User: Which surface of the protein-export chaperone SecB from Porphyromonas does this antibody Fv cover?

Target: MAGQGKAATFTLKSYRFLQVSMDFEAQEGATLSVSFDPYGEYSKATGEYKLRLITRVSSEEKEFISTTLQVVFGFTEPIELSEIPDYFYPNCMAIVFPYVRSFLSTLSLQANVPPIILPIINFSDLQGLLKRNTKEVE

Starting design: VH: QVQLVQSGAEVKKPGASVKVSCKASGYNFLTYVINWVRQAPGQGLEWMGEIIPLDGNTYYDEKFQGRVTMTRDTSISTAYMELSRLRSDDTAVYYCARTGIGSGMALAYWGQGTTVTVSS VL: DIQMTQSPSFLSASVGDRVTITCRASQSVSSFLAWYQQKPEKAPKRLIYKASTLSSGVPSRFSGSGSGTEFTLTISSLQPEDFATYYCQQQYYPPDTFGQGTKLEIK

Modelled complex:
């Protein structure tokens, strides 16, 4: 595990929600929690990092809502996967989380259910998970 | 209700291959990682690898690299683990397991286990 | 690879005792540490995840603590049904290694 990486400039190129699932059947008074499953694909050839962030809203052991957000970041120069700086992993998720928050608020409003307002999230705890879920592609 | 149902016990000779299946039900198969864990008789749990059904990406323990292949068939919600060039010390119970809802939730659901016996 | 070392490997205790099992990681695993209980001839059962969060349906006498490299599982008042082998596992960085196990025997 590389504990250090090169300083690198990256930009958000695009994003798209690929999958949305909502089941409002059992929401009366339930305590809801939010969780994330991040995945990554990196191409040295293009310098592009593709994040797939699955966001889940659940109560106990039942998932009510999930979304899959795909985000493409570009590094200004191609670097090795091992050279991606450690700060990239939490930051790429933090950069795009407002899109998830806004999307869920919009969906709940349009569904005429109580609004789902996601809390402030510290993505530092998910840095290792995203690194482990990142795969190099051609 | 989440269920993982594994294929039945297998007896194999050294040098053969085995393919264990794990059929999932009661949840969205694509979005939850499936882990494979084995346990030799009288021994502890040993992580073999995982597959991400969403894109088919896999991570294998180095110990099994080159001998293990994990796949899935999303049309029937089934994960597979194939171990080749079997040796007697591959005799074990093989488990599939699914993570809990969200990251860091560990292995919340386990299959019943598949006994693989490798003997000459 | 991150090595997980449990201690003790074997523990014998009486009903009502407070028991503590420790798990040490060779490098930080943050809070991505789980505890499992396994009874003979059965698949493991998740007890605790994220170091300290109790799984649904697990009795409150079980608790977990720790972060980084040192973690503990505590059973506050041992019951006869707690006879089992206990495993820790990290899921911070693959391979998702298990500790070697702690066999708990009730006197």
């Amino acid at each position: 595990m590389a504990g250090q990486g090169k300083a690198a400039t990256f930009t958000l190129k695009s994003y798209r929600f690929l999958q949305v699932s909502m089941d409002f059947e059992a929401q009366e008074g339930a305590t809801l929690s939010v969780s994330f499953d991040p995945y990554g694909e990196y191409s040295k050839a293009t310098g592009e990092y593709k994040l797939r962030l699955i966001t889940r809203v659940s109560s106990e052991e039942k998932e009510f809502i999930s979304t899959t957000l795909q985000v493409v970041f570009g590094f200004t120069e191609p670097i090795e996967l091992s050279e991606i700086p450690d700060y990239f992993y939490p930051n790429c998720m933090a950069i795009v989380f407002p899109y998830v928050r806004s999307f869920l608020s919009t969906l709940s409003l349009q569904a005429n259910v109580p609004p789902i307002i996601l809390p402030i999230i510290n993505f530092s705890d998910l840095q290792g998970l995203l690194k482990r879920n990142t795969k190099e592609v051609e | 209700q989440v269920q993982l149902v594994q294929s039945g016990a297998e007896v194999k000779k050294p040098g053969a291959s085995v393919k264990v299946s794990c059929k999932a039900s009661g949840y969205n198969f694509l979005t939850y990682v499936i882990n494979w864990v084995r346990q030799a008789p009288g021994q502890g749990l040993e992580w073999m690898g995982e597959i991400i059904p969403l894109d088919g990406n896999t991570y294998y323990d180095e110990k099994f690299q080159g001998r293990v292949t994990m796949t899935r068939d999303t049309s029937i919600s089934t994960a597979y683990m194939e171990l080749s060039r079997l040796r007697s010390d591959d005799t074990a119970v093989y488990y599939c397991a699914r993570t809990g809802i969200g990251s860091g939730m560990a292995l919340a659901y386990w299959g019943q286990g598949t006994t693989v016996t490798v003997s000459s | 690879d991150i090595q997980m070392t449990q201690s003790p490997s074997f523990l014998s205790a009486s009903v009502g005792d407070r028991v503590t099992i420790t798990c040490r990681a060779s490098q930080s695993v943050s809070s991505f540490l789980a505890w499992y209980q396994q009874k003979p001839e059965k698949a493991p059962k998740r007890l605790i995840y994220k170091a300290s969060t109790l799984s649904s349906g697990v009795p409150s006498r079980f608790s977990g603590s720790g972060s980084g490299t040192e973690f503990t599982l505590t059973i506050s008042s041992l019951q006869p049904e707690d006879f089992a082998t206990y495993y820790c596992q990290q899921q911070y960085y693959p391979p998702d290694t298990f500790g070697q196990g702690t066999k708990l025997e009730i006197k």

Advisor: It covers a face of beta strands and an adjoining helix. All structures and outcomes here are computed predictions, with nothing measured in a lab. H: and L: mark the binder's heavy and light chains, and target residues have no prefix. Numbering is sequential along each chain.

User: H:T31 rests against I54 and hydrogen-bonds to R56. What does T to E at position H:31 do?

Advisor: Predicted affinity decreases. The binder cannot be placed reliably, so its new contacts are unknown. A longer, charged side chain may sit poorly beside hydrophobic I54.

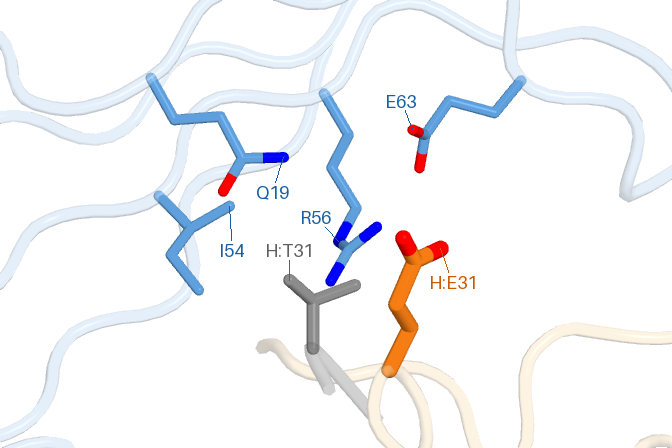
T to E at position H:31, with the old side chain gray, the new one orange, and target residues Q19, I54, R56 and E63 blue. In every panel, a dashed line is a polar contact in that particular model; some don't hold up in repeat predictions, and the text doesn't count them.

User: H:Y32 lies against R56 and hydrogen-bonds to it and E63. What about Y to R at position H:32?

Advisor: This design is expected to be a weaker binder. Its placement is uncertain, but trading a ring for a positive charge beside R56 is plausibly unfavorable.

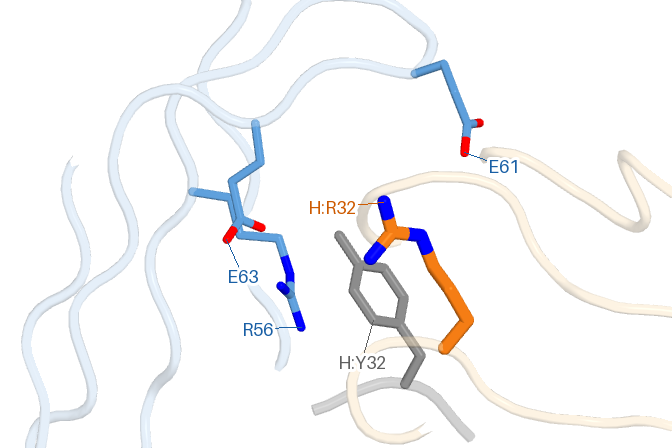
Y to R at position H:32, with R56, E61 and E63.

User: And T to K at position H:58, where threonine grazes K135?

Advisor: Predicted affinity is about unchanged, so the start remains the current lead. Lysine also just brushes K135, suggesting this side chain matters little.

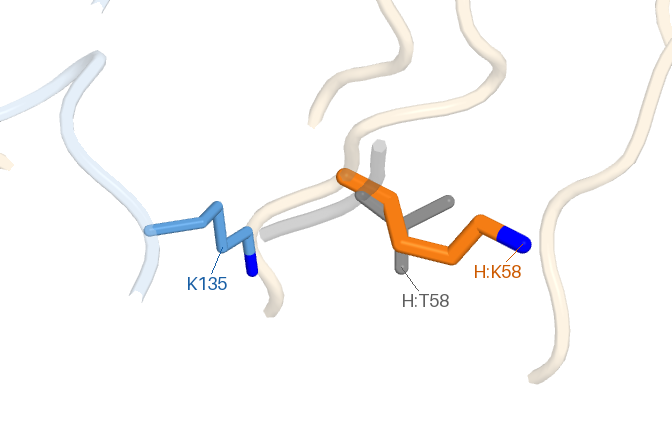
T to K at position H:58, with K135.

User: H:L54 lightly contacts Y39 and R52. How does L to S at position H:54 fare?

Advisor: It is predicted to diminish binding. No dependable arrangement emerges, and leucine's faint contacts do not explain the loss.

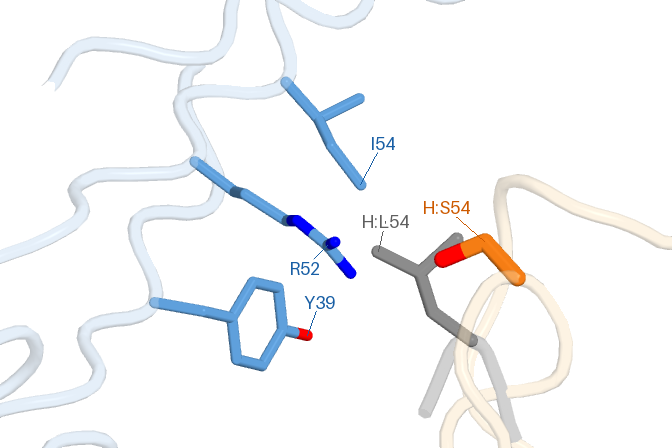
L to S at position H:54, with Y39, R52 and I54.

User: L:D96 forms a salt bridge with R132. What about D to E at position L:96?

Advisor: Predicted binding holds level, and aspartate stays. Glutamate keeps the bridge, suggesting either acid serves, although H:S103 loses its backbone-to-backbone hydrogen bond with F36.

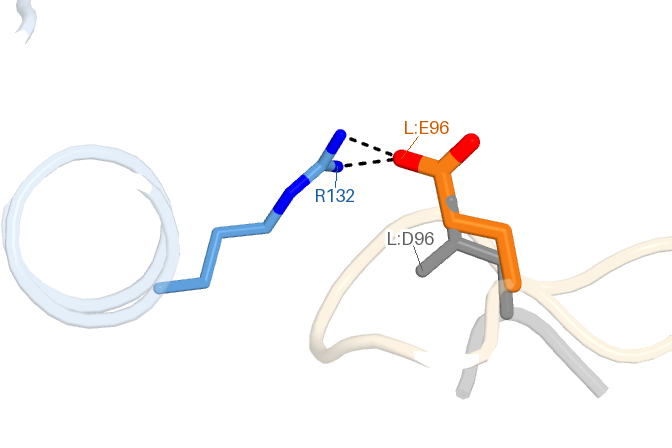
D to E at position L:96, with R132.

User: L:P94 sits against R132. What follows from P to L at position L:94?

Advisor: Predicted affinity increases greatly, making this the current lead. Leucine still contacts R132, while H:S103 gains a hydrogen bond to D37 and H:N57 loses its packing against K135. Leucine may fit arginine's nonpolar stem better, or removing proline may relax the loop.

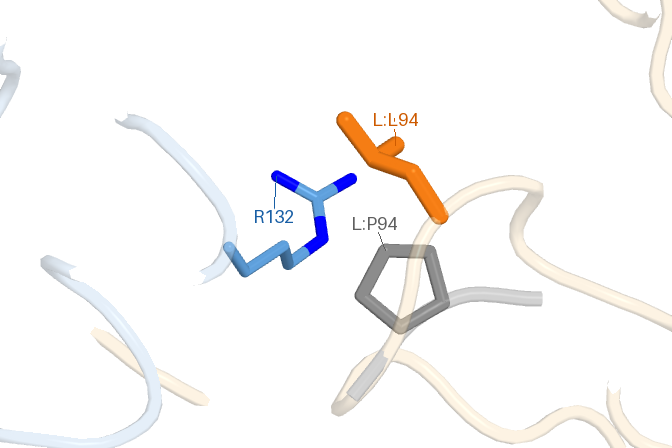
P to L at position L:94, with R132.

User: What about D to N at position L:96, replacing the aspartate paired with R132?

Advisor: The design is a poorer predicted binder than the current lead. Asparagine hardly reaches R132, and the salt bridge from H:E50 to R132 also disappears. Since the shape is similar, the missing charge is the likely cause.

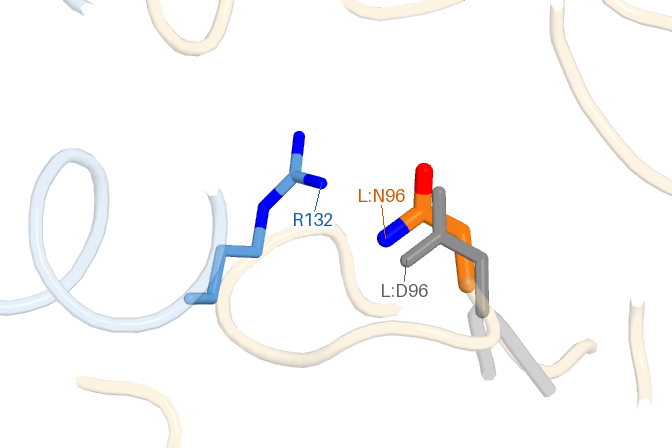
D to N at position L:96, with R132.

User: H:I52 leans on Y39. What does I to L at position H:52 do?

Advisor: It is predicted to boost binding and joins the current lead. Leucine keeps the Y39 contact, and H:N28 gains a hydrogen bond to S66. The different branching may suit the ring better.

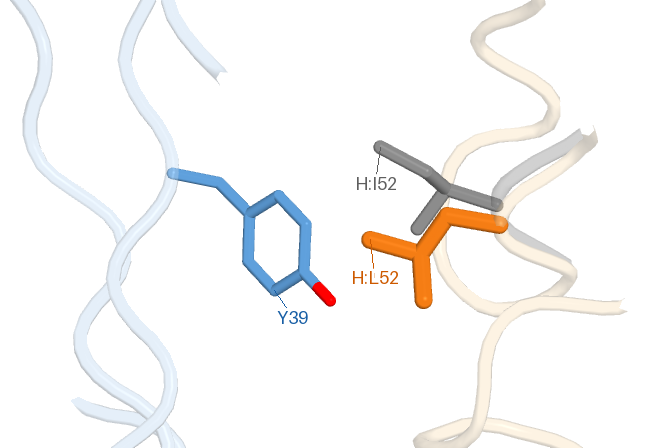
I to L at position H:52, with Y39.

User: H:M105 has no consistent target contact. And M to W at position H:105?

Advisor: Predicted affinity barely moves, so methionine stays. Tryptophan meets E61, and L:R46 gains a salt bridge to E61, but the bond from H:N28 to S66 goes. These changes may offset each other.

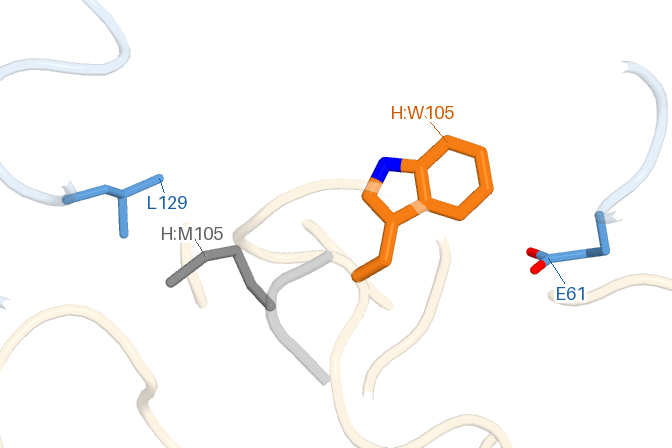
M to W at position H:105, with E61 and L129.

User: L:S56 also lacks a steady partner. What about S to Y at position L:56?

Advisor: Expected binding is much the same, and the edit is left out. Tyrosine skims E60 and E61, probably too lightly to matter, and H:N28 loses its bond to S66.

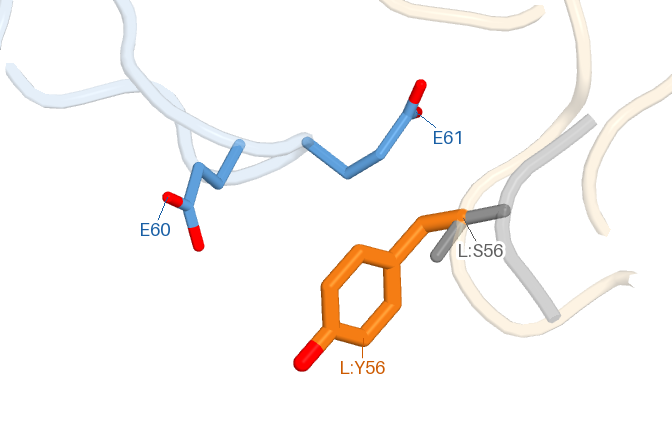
S to Y at position L:56, with E60 and E61.

User: H:Y32 now packs against and hydrogen-bonds to R56 and E63. What about Y to F at position H:32?

Advisor: Predicted affinity stays similar, so tyrosine remains. Phenylalanine keeps the packing without those hydrogen bonds, and the H:N28 bond again drops out. Taken with the arginine design, this suggests the ring matters more than its hydroxyl.

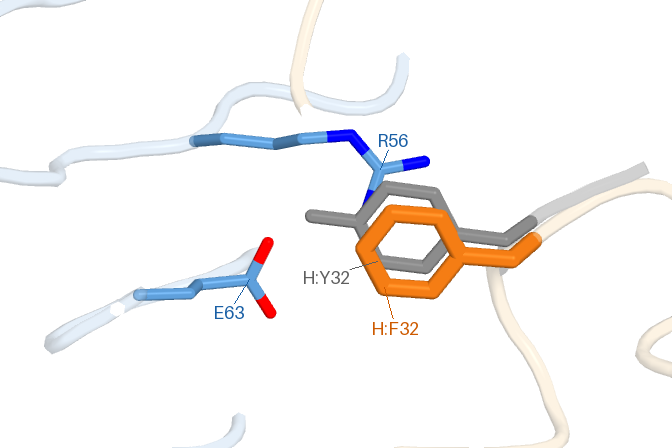
Y to F at position H:32, with R56 and E63.

User: How does D to W at position L:96 fare, given aspartate's bridge to R132?

Advisor: Predicted affinity decreases sharply. Tryptophan merely brushes N133, R132 loses its bridges to this position and H:E50, and L:Y92 leaves G128. Added bulk probably compounds the loss of charge.

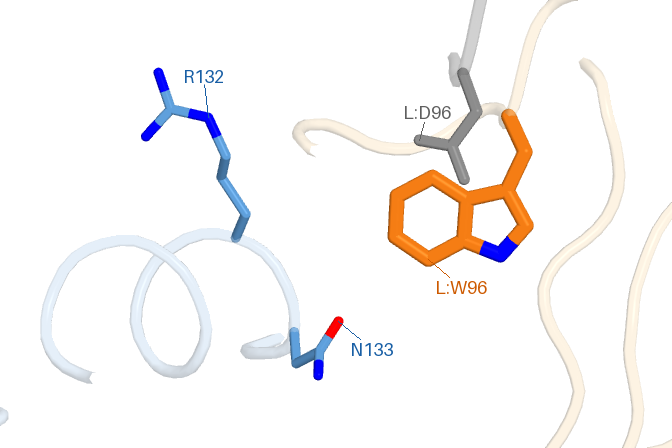
D to W at position L:96, with R132 and N133.

User: H:V33 contacts Y39. What does V to T at position H:33 do?

Advisor: This design is expected to be a stronger binder and becomes the current lead. Threonine still meets Y39. Elsewhere, H:N57 gains packing against K135, H:Y59 against N133, and L:R46 bridges to E61, while the H:N28 bond is lost. A similarly sized but polar side chain may subtly reseat the loops.

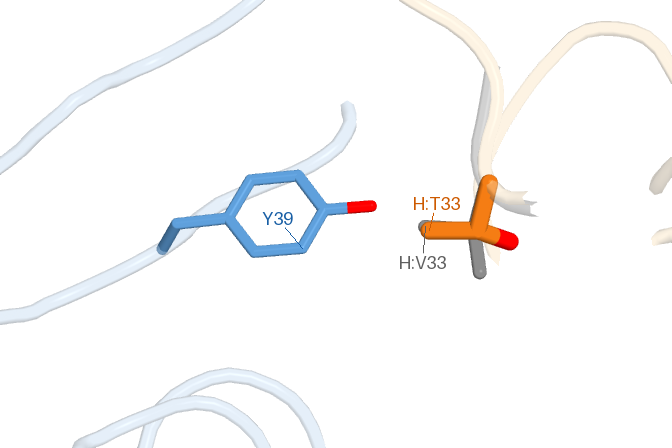
V to T at position H:33, with Y39.

User: H:N57 hydrogen-bonds to E41 and rests on K135. What about N to Y at position H:57?

Advisor: The result is a far poorer predicted binder. Tyrosine keeps K135 but loses the E41 bond, and H:Y59 loses its hold on N133 and K135. New hydrogen bonds from H:N28 to S66 and H:Y109 to E61 do not compensate. The ring may displace its neighbor.

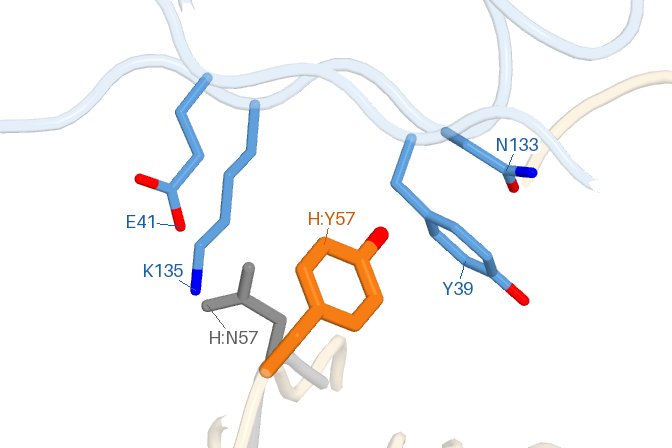
N to Y at position H:57, with Y39, E41, N133 and K135.

User: H:T31 now touches Q19 and I54, and bonds to R56 through both backbone and side chain. And T to W at position H:31?

Advisor: It is predicted to diminish binding greatly. Tryptophan keeps the packing and backbone bond and reaches T68, but loses the side-chain bond to R56. H:T33 also leaves Y39, and L:R46 loses its bridge to E61. Considering glutamate too, this spot seems to prefer a small, hydroxyl-bearing residue.

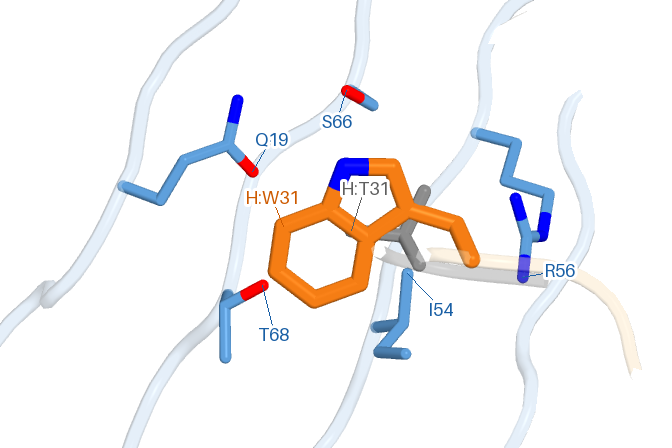
T to W at position H:31, with Q19, I54, R56, S66 and T68.

User: H:S103 hydrogen-bonds to F36 and D37. What about S to Y at position H:103?

Advisor: Predicted affinity is essentially unchanged, and serine stays. Tyrosine keeps a backbone hydrogen bond to D37 and trades the others for packing against L126 and L129, apparently an even exchange.

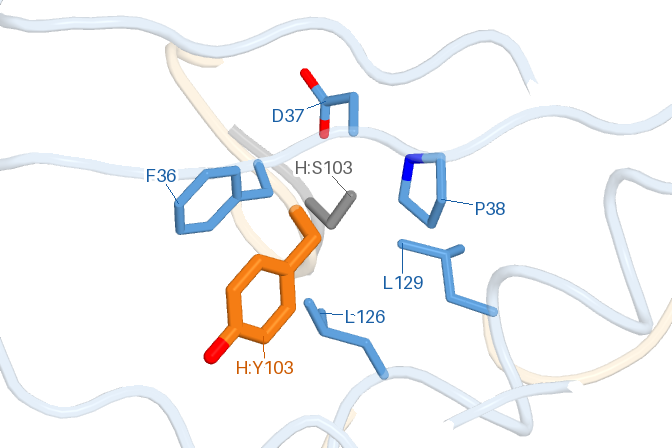
S to Y at position H:103, with F36, D37, P38, L126 and L129.

User: Which design is best overall?

Advisor: The current lead, which carries P to L at position L:94, I to L at position H:52 and V to T at position H:33. It is a far better predicted binder than the start, with a confidently modelled interface.

Final design: VH: QVQLVQSGAEVKKPGASVKVSCKASGYNFLTYTINWVRQAPGQGLEWMGEILPLDGNTYYDEKFQGRVTMTRDTSISTAYMELSRLRSDDTAVYYCARTGIGSGMALAYWGQGTTVTVSS VL: DIQMTQSPSFLSASVGDRVTITCRASQSVSSFLAWYQQKPEKAPKRLIYKASTLSSGVPSRFSGSGSGTEFTLTISSLQPEDFATYYCQQQYYLPDTFGQGTKLEIK

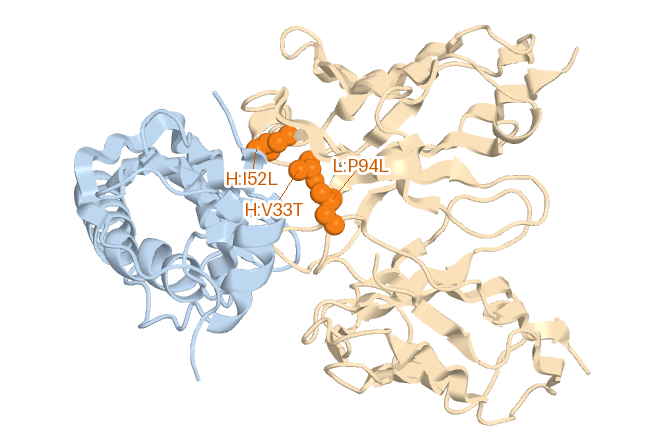
The whole final complex, with the target pale blue, the binder pale orange, and side chains that differ from the start as orange spheres.

User: What does this target want from a binder?

Advisor: At the helix, the predictions favor surrounding R132 with an acid at L:96, alongside H:E50, and leucine at L:94. On the strands, they favor H:L52 and H:T33 against Y39, small H:T31 and an aromatic ring at H:32 beside R56, and compact H:N57 between E41 and K135. H:Y59 and H:I101 also make broad contact, though no edit tests them.

They disfavor removing the charge at L:96, placing large rings at H:31 or H:57, and using glutamate at H:31, arginine at H:32 or serine at H:54. The larger side chains tried at H:58, H:103, H:105 and L:56 are tolerated but bring no predicted gain.